# Lecture notes: reshaping a nanobody against a prophage protein

What should a binder do with a tyrosine that sits on a strand, with acidic residues on the strands and loops around it? That is the puzzle posed by our target, Prophage pi2 protein 38 (the sequence shown may be one domain of it). The binder is a nanobody, a single antibody domain that reaches its target mostly through three loops, CDR1, CDR2 and CDR3.

Target sequence: MMLTELASAIKKAGFNNLAYRRFLPGKRVPTPFVVYYEDETQAIYADNTCYFAYAGITVELYTDKKMPVEEEKLEAVFRQHQWAFVKTELFVESEQLILIKYELEGL

Starting binder sequence: QVQLAESGGGLVQPGGSLRLSCSASGGFYGFHEVGWYRQAPGKQRELVASILMIDDPVTNYADSVKGRFTISRDNVEKRVYLEMNNLKPEDTAVYYCNALIGRGEYWGQGTQVTVSS

Backbone model:
Amino acid sequence: MMLTELASAIKKAGFNNLAYRRFLPGKRVPTPFVVYYEDETQAIYADNTCYFAYAGITVELYTDKKMPVEEEKLEAVFRQHQWAFVKTELFVESEQLILIKYELEGL
Amino acid sequence: QVQLAESGGGLVQPGGSLRLSCSASGGFYGFHEVGWYRQAPGKQRELVASILMIDDPVTNYADSVKGRFTISRDNVEKRVYLEMNNLKPEDTAVYYCNALIGRGEYWGQGTQVTVSS
């Protein structure tokens, strides 16, 4: 999975506030916004042999209240590209935002 | 409002060690990345080390500190550390904690590290 493909797909789904790791300093970005970043390469082993390795990507969706329509828009992108994901919801008290964290697999 | 605090700086001889600590008001819950930067007089601020705050953390280091410095976090995500070994005079700088959460970027006030005989 290429980061440019991921970013393009997310923007096409209507998420204009999108950044790799961080937004530019001094700007207050409105919700909803999306942050994404790469994990370290993960390896799958069998019989003490590495079968293959891949990079994981985390996509973070931030909203100021629970917004299932925004979640579905993003999840539809992942399903259309056959990107498997694990979804976790957090409330970020210091920012007063809901965070939906998607851990994507590169396969 | 997030406030970052660094501690552990000081004066040390070449070859010595220091351990820096960074804490956030309310801990690091929800942060996706924490890093250490440094700035020597007359120079630009540079990344020293960073840690992604995922379940299996990913670390990154500047080439100049690889093998000598180690970034880590405690298991309750209240503090992030920079273990500095085999310190050299060129490591002399103010060291800043940096942390990313959502759309926010936060900096500490810095702690002085001086490596001198």
């Amino acid at each position: 999975m290429m980061l440019t493909e991921l970013a393009s797909a997310i923007k096409k789904a209507g998420f204009n506030n999108l950044a790799y790791r961080r937004f530019l300093p001094g700007k207050r970005v409105p919700t909803p916004f999306v942050v994404y970043y790469e994990d370290e390469t993960q390896a799958i082993y069998a019989d003490n042999t590495c079968y293959f390795a891949y990079a994981g990507i985390t996509v973070e969706l931030y909203t100021d209240k629970k917004m299932p329509v925004e979640e579905e828009k993003l999840e539809a992108v992942f399903r259309q590209h056959q990107w498997a994901f694990v979804k976790t919801e957090l409330f970020v008290e210091s920012e007063q935002l809901i965070l939906i964290k998607y851990e994507l697999e590169g396969l | 409002q997030v406030q970052l605090a660094e501690s552990g700086g000081g004066l040390v001889q070449p070859g010595g060690s220091l351990r820096l600590s960074c804490s956030a008001s309310g801990g690091f819950y929800g942060f996706h990345e924490v890093g250490w930067y440094r700035q020597a007089p007359g120079k630009q601020r540079e990344l020293v080390a960073s840690i992604l705050m995922i379940d299996d953390p990913v670390t990154n280091y500047a080439d100049s500190v690889k093998g000598r410095f180690t970034i880590s976090r405690d298991n309750v995500e209240k503090r992030v550390y920079l273990e500095m070994n085999n310190l050299k005079p060129e490591d002399t700088a103010v060291y800043y904690c940096n942390a990313l959460i959502g759309r926010g970027e936060y900096w500490g006030q810095g702690t002085q590290v001086t490596v001198s005989s």

Residues are numbered sequentially along each chain as shown, not by an antibody scheme. The tyrosine is the target's Tyr37. Nearby are Glu60 and Tyr62, the acidic loop residues Asp39 and Glu40, a basic stretch including Arg21, Arg22 and Arg28, and a helical turn with Glu93 and Glu95.

In the starting model, the binder's His32 (CDR1) and Leu52 (CDR2) lie against Tyr37. Its Glu33 (CDR1) pairs with Arg21, its Glu105 (CDR3) pairs with Arg22, and its Tyr106 (CDR3) hydrogen-bonds to Glu95. Structures and outcomes alike are computed here; nothing has been measured. In each round, edits are made to the parent, meaning the best design so far.

1. Would swapping the parent for the I54Y + V58I variant, with both edits in CDR2, improve our predicted hit against the target?
Result: No, a large predicted setback, and the parent stays. In the parent, Ile54 rests on the target's Asp39, and Val58 rests on Asp39 and Glu40. For the variant, the prediction cannot place Tyr54 or Ile58 reliably, so there are no new contacts to read. The contacts do not explain the drop, and the round cannot say which edit matters more.

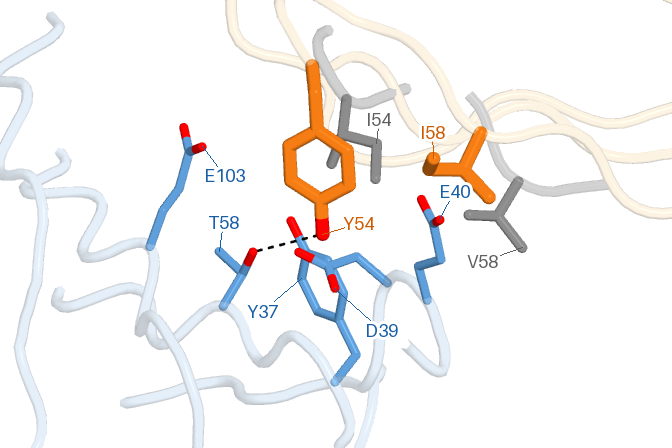
Close-up of I54Y + V58I with the target's Tyr37, Asp39, Glu40, Thr58 and Glu103; the old side chains are gray, the new ones orange and the target's residues blue. In every panel, a dashed line is a polar contact in that particular model; the text counts only contacts that most of the models share.

2. How does the L52K + V58T variant, again edited in CDR2, stack up against the parent on predicted binding?
Result: Ahead of it, so this variant becomes the new parent. Leu52 had leaned on Tyr37, and Val58 on Asp39 and Glu40; now Lys52 and Thr58 both sit just within reach of Glu40. The whole binder also shifts. It gives up the links from His32 and Glu33 to Arg21 and from Tyr37 of its own framework to Arg22. In return, its Val2 settles on Ser94 and Glu95, and its Tyr29 on Leu90. A positive lysine near a negative glutamate is plausibly favorable, but the two edits are not separated.

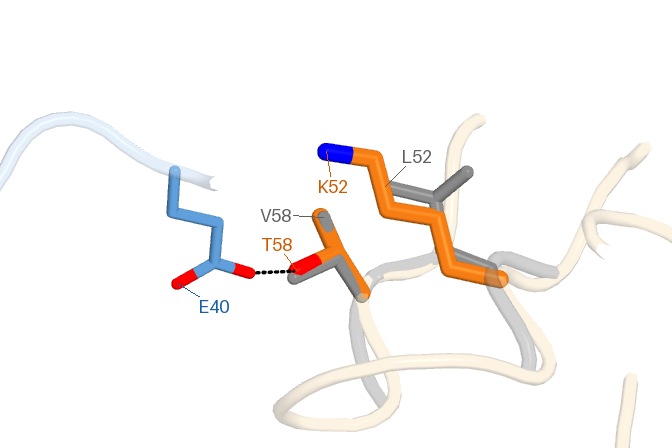
Close-up of L52K + V58T beside the target's Glu40, with the old binder laid onto the new pose.

3. Does G26H + H32R, a pair of CDR1 edits, make the modelled binder–target association less stable?
Result: Yes, much less stable by prediction, and the parent stays. Gly26 had only grazed Glu93 and Ser94, and His26 now lies against both. His32 had covered Tyr37 and Glu60 and hydrogen-bonded to Glu60. Arg32 keeps Tyr37 but loses Glu60, bonding instead to the backbone of Arg21. The binder's Gly102 also loses its backbone bond with Phe23. One likely cost is that Arg32 brings a positive charge close to the positive Arg21.

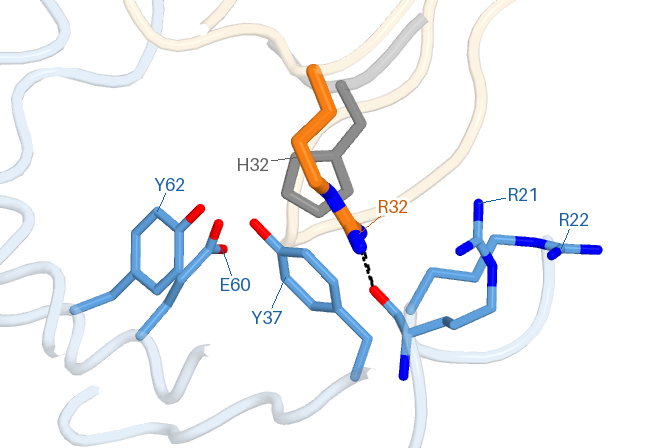
Close-up of H32R with the target's Arg21, Arg22, Tyr37, Glu60 and Tyr62.

4. Indicate whether H32L + I101R, one edit in CDR1 and one in CDR3, raises, lowers or preserves predicted binding to the target.
Result: It lowers it, by a wide margin, and the parent stays. His32 covers Tyr37 and hydrogen-bonds to Glu60, while Ile101 lies against Tyr62. Neither replacement can be positioned with any certainty. Leucine's side chain cannot form a hydrogen bond, so losing the link to Glu60 may contribute, though I101R could be equally to blame.

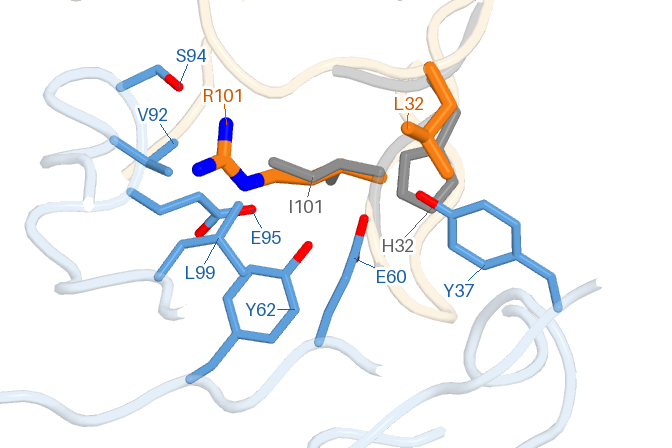
Close-up of H32L + I101R, laid onto the earlier design's pose, with the target's Tyr37, Glu60, Tyr62, Val92, Ser94, Glu95 and Leu99.

5. Would swapping the parent for the G26N + D56N + G102R variant, with one edit in each CDR, improve the predicted hit?
Result: No, a large setback in prediction, and the parent stays. Gly26 only skims Glu93 and Ser94, and Asp56 has no lasting contact with the target. Gly102 does more, as its backbone hydrogen-bonds with the backbone of Phe23 and also to Tyr62. The variant's new side chains have no dependable position. Arginine adds considerable bulk at Gly102, which may disturb those backbone bonds, but the round does not isolate it.

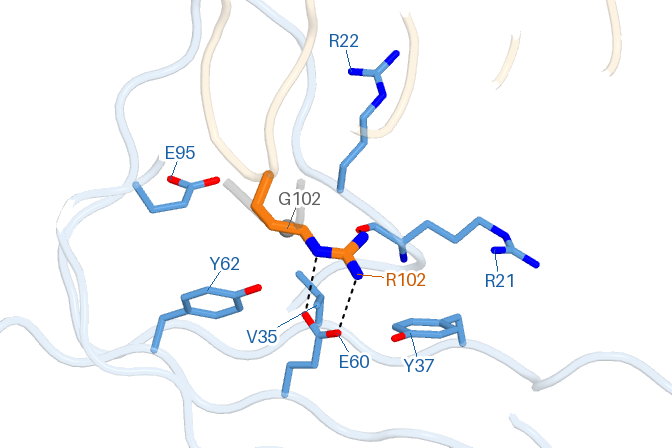
Close-up of G102R with the target's Arg21, Arg22, Val35, Tyr37, Glu60, Tyr62 and Glu95.

6. How does the D55H + G102D + G104Q variant, edited once in CDR2 and twice in CDR3, compare with the parent on predicted binding?
Result: Far behind it, and the parent stays. Asp55 sits near the target's Asp39, negative beside negative. Gly102 makes its two backbone bonds, and Gly104 just brushes Arg22 and Phe23. None of the three new residues is placed with confidence. Histidine would seem to ease the clash of charges at 55, so the harm may lie in the side chains added at the glycines, but this is only an inference.

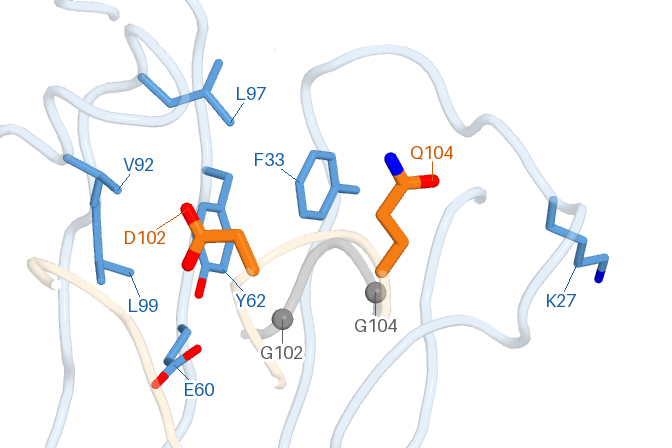
Close-up of G102D + G104Q, laid onto the earlier design's pose, with the target's Lys27, Phe33, Glu60, Tyr62, Val92, Leu97 and Leu99.

7. Does I54Y, a single CDR2 edit, make the modelled association less stable?
Result: No, predicted stability is about the same, and the parent stays. Ile54 lies against Tyr37 in this parent, whereas Tyr54 finds no lasting partner on the target. The contacts would suggest a small loss, and they do not explain why the prediction comes out level.

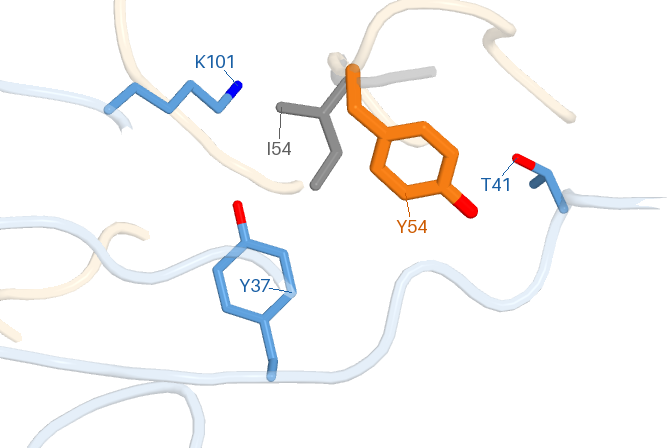
Close-up of I54Y with the target's Tyr37, Thr41 and Lys101.

8. Indicate whether Y29V + F31I + Y106R, two edits in CDR1 and one in CDR3, raises, lowers or preserves predicted binding.
Result: It lowers it sharply, and the parent stays. Three contacts are at stake: Tyr29 against Leu90, Phe31 against Ser94, and Tyr106 hydrogen-bonded to Glu95. The prediction commits to no position for the replacements. Loss of the aromatic ring at 31 is one possible reason, but three edits move together here.

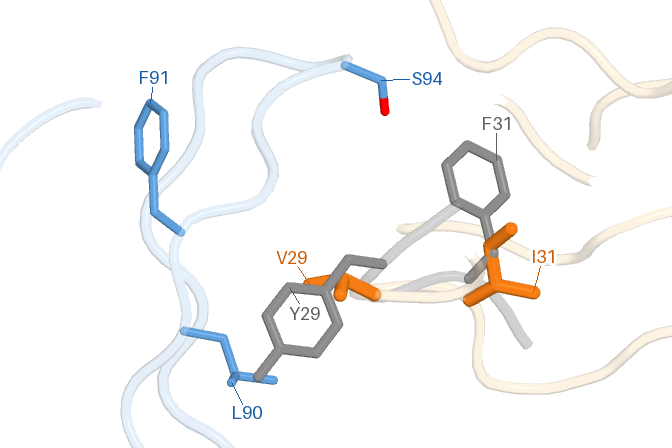
Close-up of Y29V + F31I with the target's Leu90, Phe91 and Ser94.

9. Would trading the parent for the G30T + I101Y variant, edited in CDR1 and CDR3, give a better predicted hit?
Result: No, a large predicted setback, and the parent stays. Gly30 passes close to Tyr62, Leu90, Val92 and Leu99 without pressing on any of them, and Ile101 lies against Tyr62. The new residues cannot be located reliably. Both are bulkier than what they replace, so crowding is a fair guess, with no way to divide the blame.

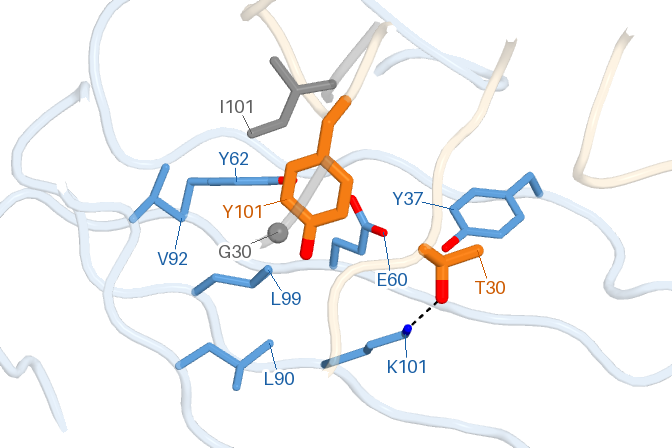
Close-up of G30T + I101Y with the target's Tyr37, Glu60, Tyr62, Leu90, Val92, Leu99 and Lys101.

10. How does the L100F + G102T + G104R variant, edited only in CDR3, measure up to the parent on predicted binding?
Result: Far behind it, and the parent stays. Leu100 rests on Arg22, Gly102 holds Phe23 and Tyr62 through its backbone, and Gly104 lightly touches Arg22 and Phe23. No trustworthy arrangement emerges for the variant. Threonine is smaller than arginine, yet it still puts a side chain where Gly102 has none, which may be part of the trouble.

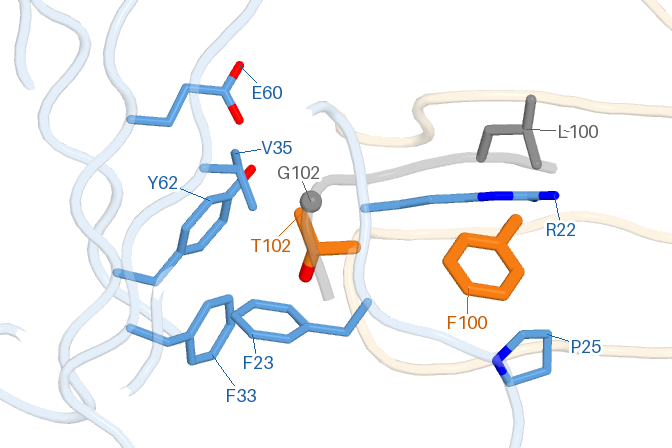
Close-up of L100F + G102T with the target's Arg22, Phe23, Pro25, Phe33, Val35, Glu60 and Tyr62.

11. Does F31D, a lone CDR1 edit, make the predicted association less stable?
Result: Yes, far less stable in the prediction, and the parent stays. Phe31 lies against Ser94, while Asp31 has no reliable position. With only one edit, the loss belongs to this substitution. Aspartate is small and charged where phenylalanine is large and greasy, which is a likely reason.

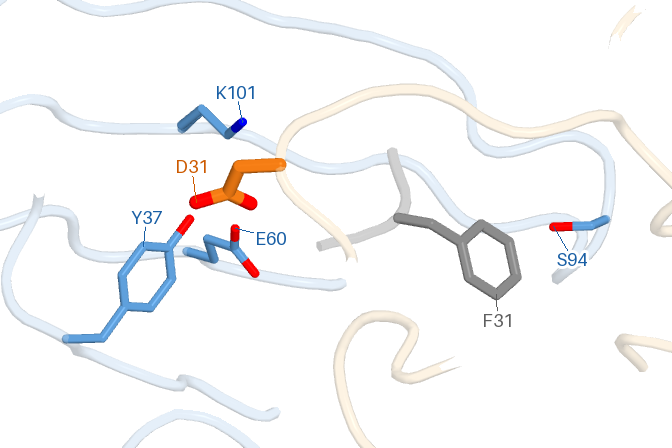
Close-up of F31D, laid onto the earlier design's pose, with the target's Tyr37, Glu60, Ser94 and Lys101.

12. Indicate whether H32N + K52L, in CDR1 and CDR2, raises, lowers or preserves predicted binding.
Result: It lowers it greatly, and the parent stays. His32 serves Tyr37 and Glu60, and Lys52 hovers near Glu40. K52L restores the leucine of the starting design. The variant's geometry is too uncertain to read. Leucine gives up the positive charge beside Glu40, a plausible cost, but H32N may matter as much.

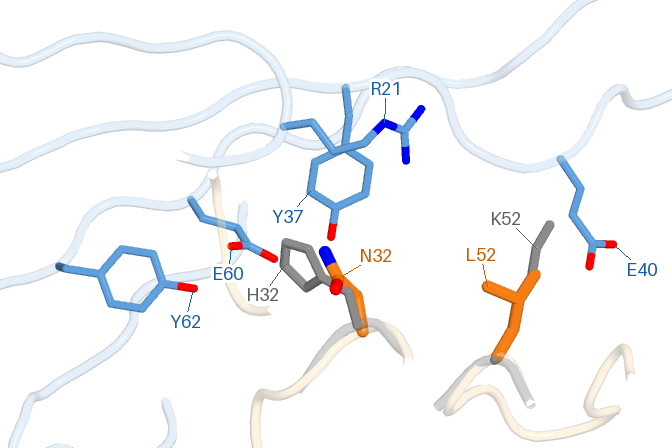
Close-up of H32N + K52L, laid onto the earlier design's pose, with the target's Arg21, Tyr37, Glu40, Glu60 and Tyr62.

13. Would replacing the parent with the D56S + Y106I variant, edited in CDR2 and CDR3, improve the predicted hit?
Result: No, a large setback by prediction, and the parent stays. Asp56 has no lasting target contact, while Tyr106 hydrogen-bonds to Glu95. Neither new residue is confidently placed. Isoleucine has no hydroxyl and cannot make that bond, so position 106 is the likelier culprit, though the round does not prove it.

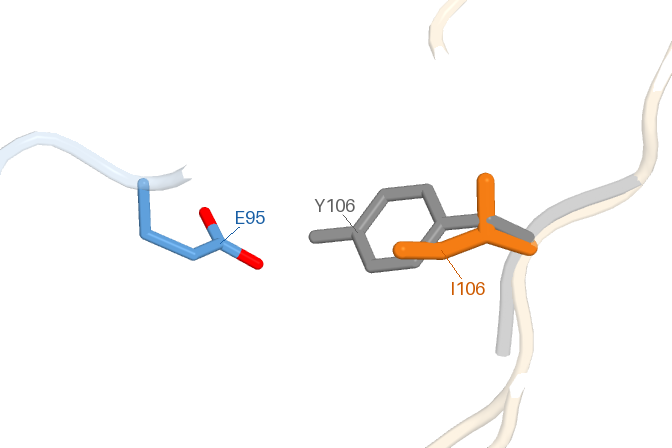
Close-up of Y106I, laid onto the earlier design's pose, with the target's Glu95.

14. How does the D55E variant, with its single CDR2 edit, stack up against the parent on predicted binding?
Result: Ahead of it, so it becomes the new parent. Asp55 had sat near Asp39, like charge facing like. Glu55 keeps the negative charge but is no longer modelled in steady contact with the target. Relief from that repulsion may explain the gain, which belongs to this edit alone.

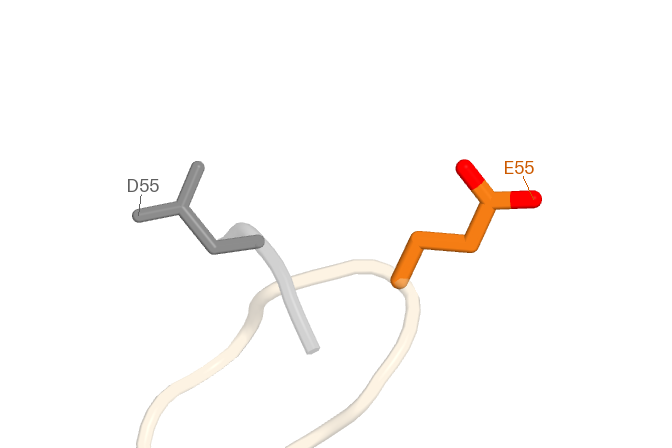
Close-up of D55E, with the old binder laid onto the new pose; no target residue is close enough to be drawn.

15. Does Y29L + I54Y + T58I, one edit in CDR1 and two in CDR2, make the modelled association less stable?
Result: No, the association becomes more stable by prediction, and this variant is the new parent. Ile54 and Thr58 had scarcely reached Glu40. Now Tyr54 hydrogen-bonds to Glu40's side chain and backbone and also covers Thr41, while Ile58 and the existing Lys52 lie against Glu40. Leu29 gives up Tyr29's contact with Leu90 for a light touch on Phe91 and Val92. Tyrosine can both hydrogen-bond and cover a surface, which suits Glu40, but the three edits share the credit.

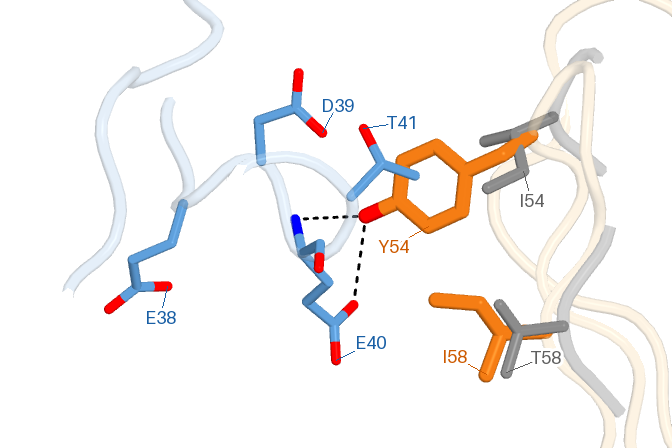
Close-up of I54Y + T58I with the target's Glu38, Asp39, Glu40 and Thr41.

16. Indicate whether G30N + Y54R, in CDR1 and CDR2, raises, lowers or preserves predicted binding.
Result: It lowers it heavily, and the parent stays. Gly30 passes near Tyr62, Val92 and Leu99, and Tyr54 holds Glu40 and Thr41. The variant yields no firm position for either new residue. Arginine's positive charge might be expected to suit Glu40, so the contacts alone do not explain the result. Asparagine's added bulk at 30 is another suspect.

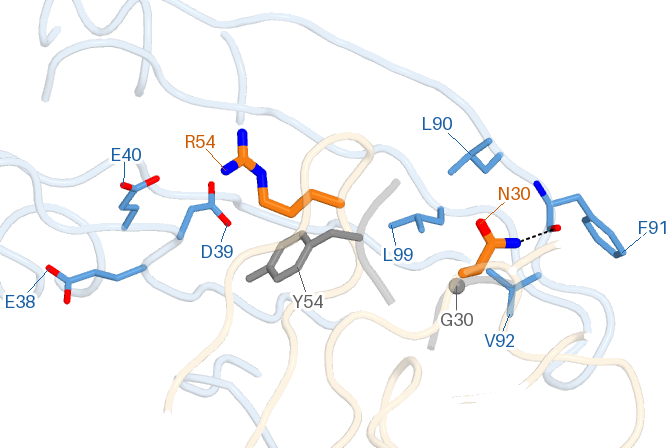
Close-up of G30N + Y54R with the target's Glu38, Asp39, Glu40, Leu90, Phe91, Val92 and Leu99.

17. Would swapping the parent for the G30D + E105Q + Y106F variant, edited in CDR1 and CDR3, improve the predicted hit?
Result: No, a large predicted setback, and the parent stays. Gly30 sits near Tyr62, Val92 and Leu99, Glu105 merely grazes Pro25, and Tyr106 hydrogen-bonds to Glu95. The replacements have no settled position. Phenylalanine keeps tyrosine's ring but lacks its hydroxyl, so the lost bond to Glu95 may count, alongside whatever G30D does.

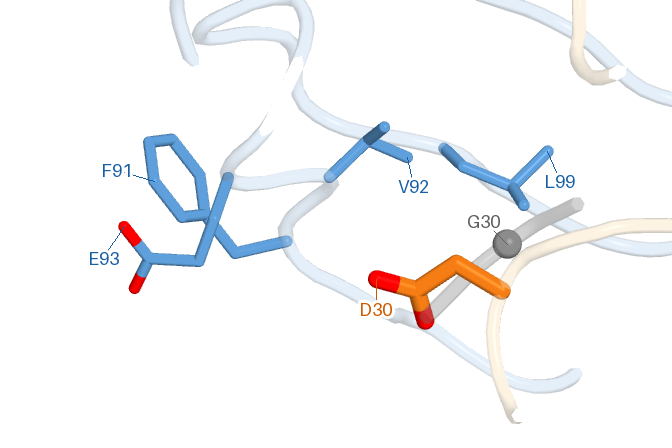
Close-up of G30D with the target's Phe91, Val92, Glu93 and Leu99.

18. How does the F31I + I58L + R103W variant, with one edit in each CDR, compare with the parent on predicted binding?
Result: Far behind it, and the parent stays. Phe31 now touches Ser94 only lightly, and Ile58 lies against Glu40. Arg103 forms a salt bridge with Glu95 and covers Arg28 and Phe33, despite the like charge of Arg28. The new side chains cannot be placed with assurance. Tryptophan is uncharged and cannot replace the salt bridge, a probable cost among three edits made together.

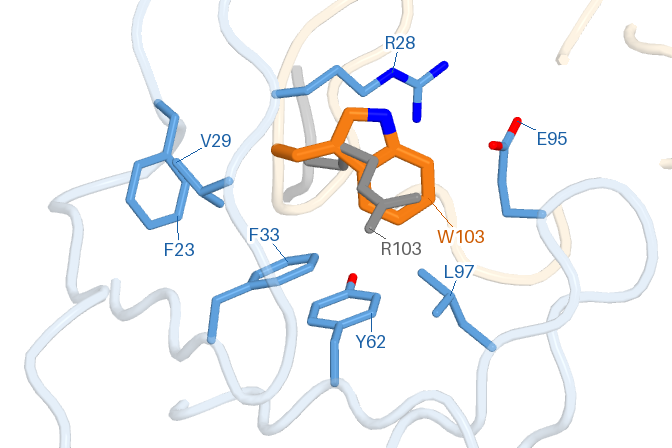
Close-up of R103W with the target's Phe23, Arg28, Val29, Phe33, Tyr62, Glu95 and Leu97.

The overall best is therefore the parent that emerges from round 15. It is predicted to be far better than the starting design, and its modelled interface is confident. It differs from the start by Y29L, L52K, I54Y, D55E and V58I.

Final binder sequence: QVQLAESGGGLVQPGGSLRLSCSASGGFLGFHEVGWYRQAPGKQRELVASIKMYEDPITNYADSVKGRFTISRDNVEKRVYLEMNNLKPEDTAVYYCNALIGRGEYWGQGTQVTVSS

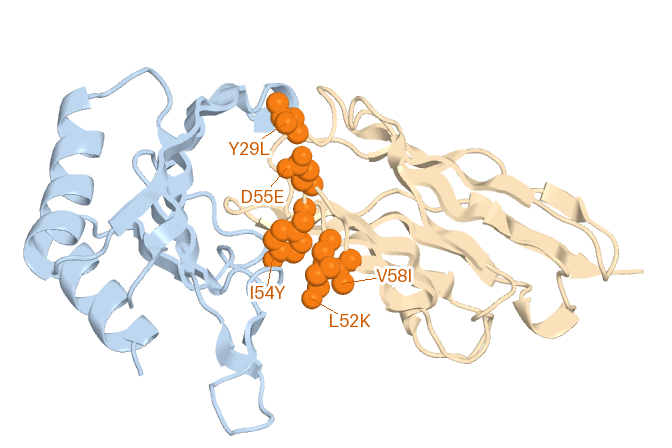
The whole final complex, with the target pale blue, the binder pale orange, and the side chains that differ from the start shown as orange spheres.

So what does this target want from a binder? Around Glu40, the predictions favor a CDR2 patch that combines charge, hydrogen bonding and greasy cover: Lys52, which forms a salt bridge in the final model, with Tyr54 and Ile58. The patch seems to work as a group. I54Y alone is level, and I54Y with V58I fails on the starting design, yet both residues belong to the final one. At 55, glutamate is favored over aspartate, and that edit was tested alone.

Around Tyr37 and Glu60, the predictions favor keeping His32, since arginine, leucine and asparagine all appear in losing variants, each with a partner edit. At Glu95, they favor Arg103 for its charge and Tyr106 for its hydroxyl. Beside Tyr62, they favor a greasy Ile101. At 31, they favor phenylalanine; aspartate fails there on its own, and isoleucine fails in company.

What should be avoided? Side chains at Gly102, where the backbone serves Phe23 and Tyr62, and at Gly30, which runs close to the target. Three replacements at each position all sit in losing variants, though never alone. The wider lesson is to protect the contacts that already hold, build up the edge near Glu40, and retest an edit when its surroundings change.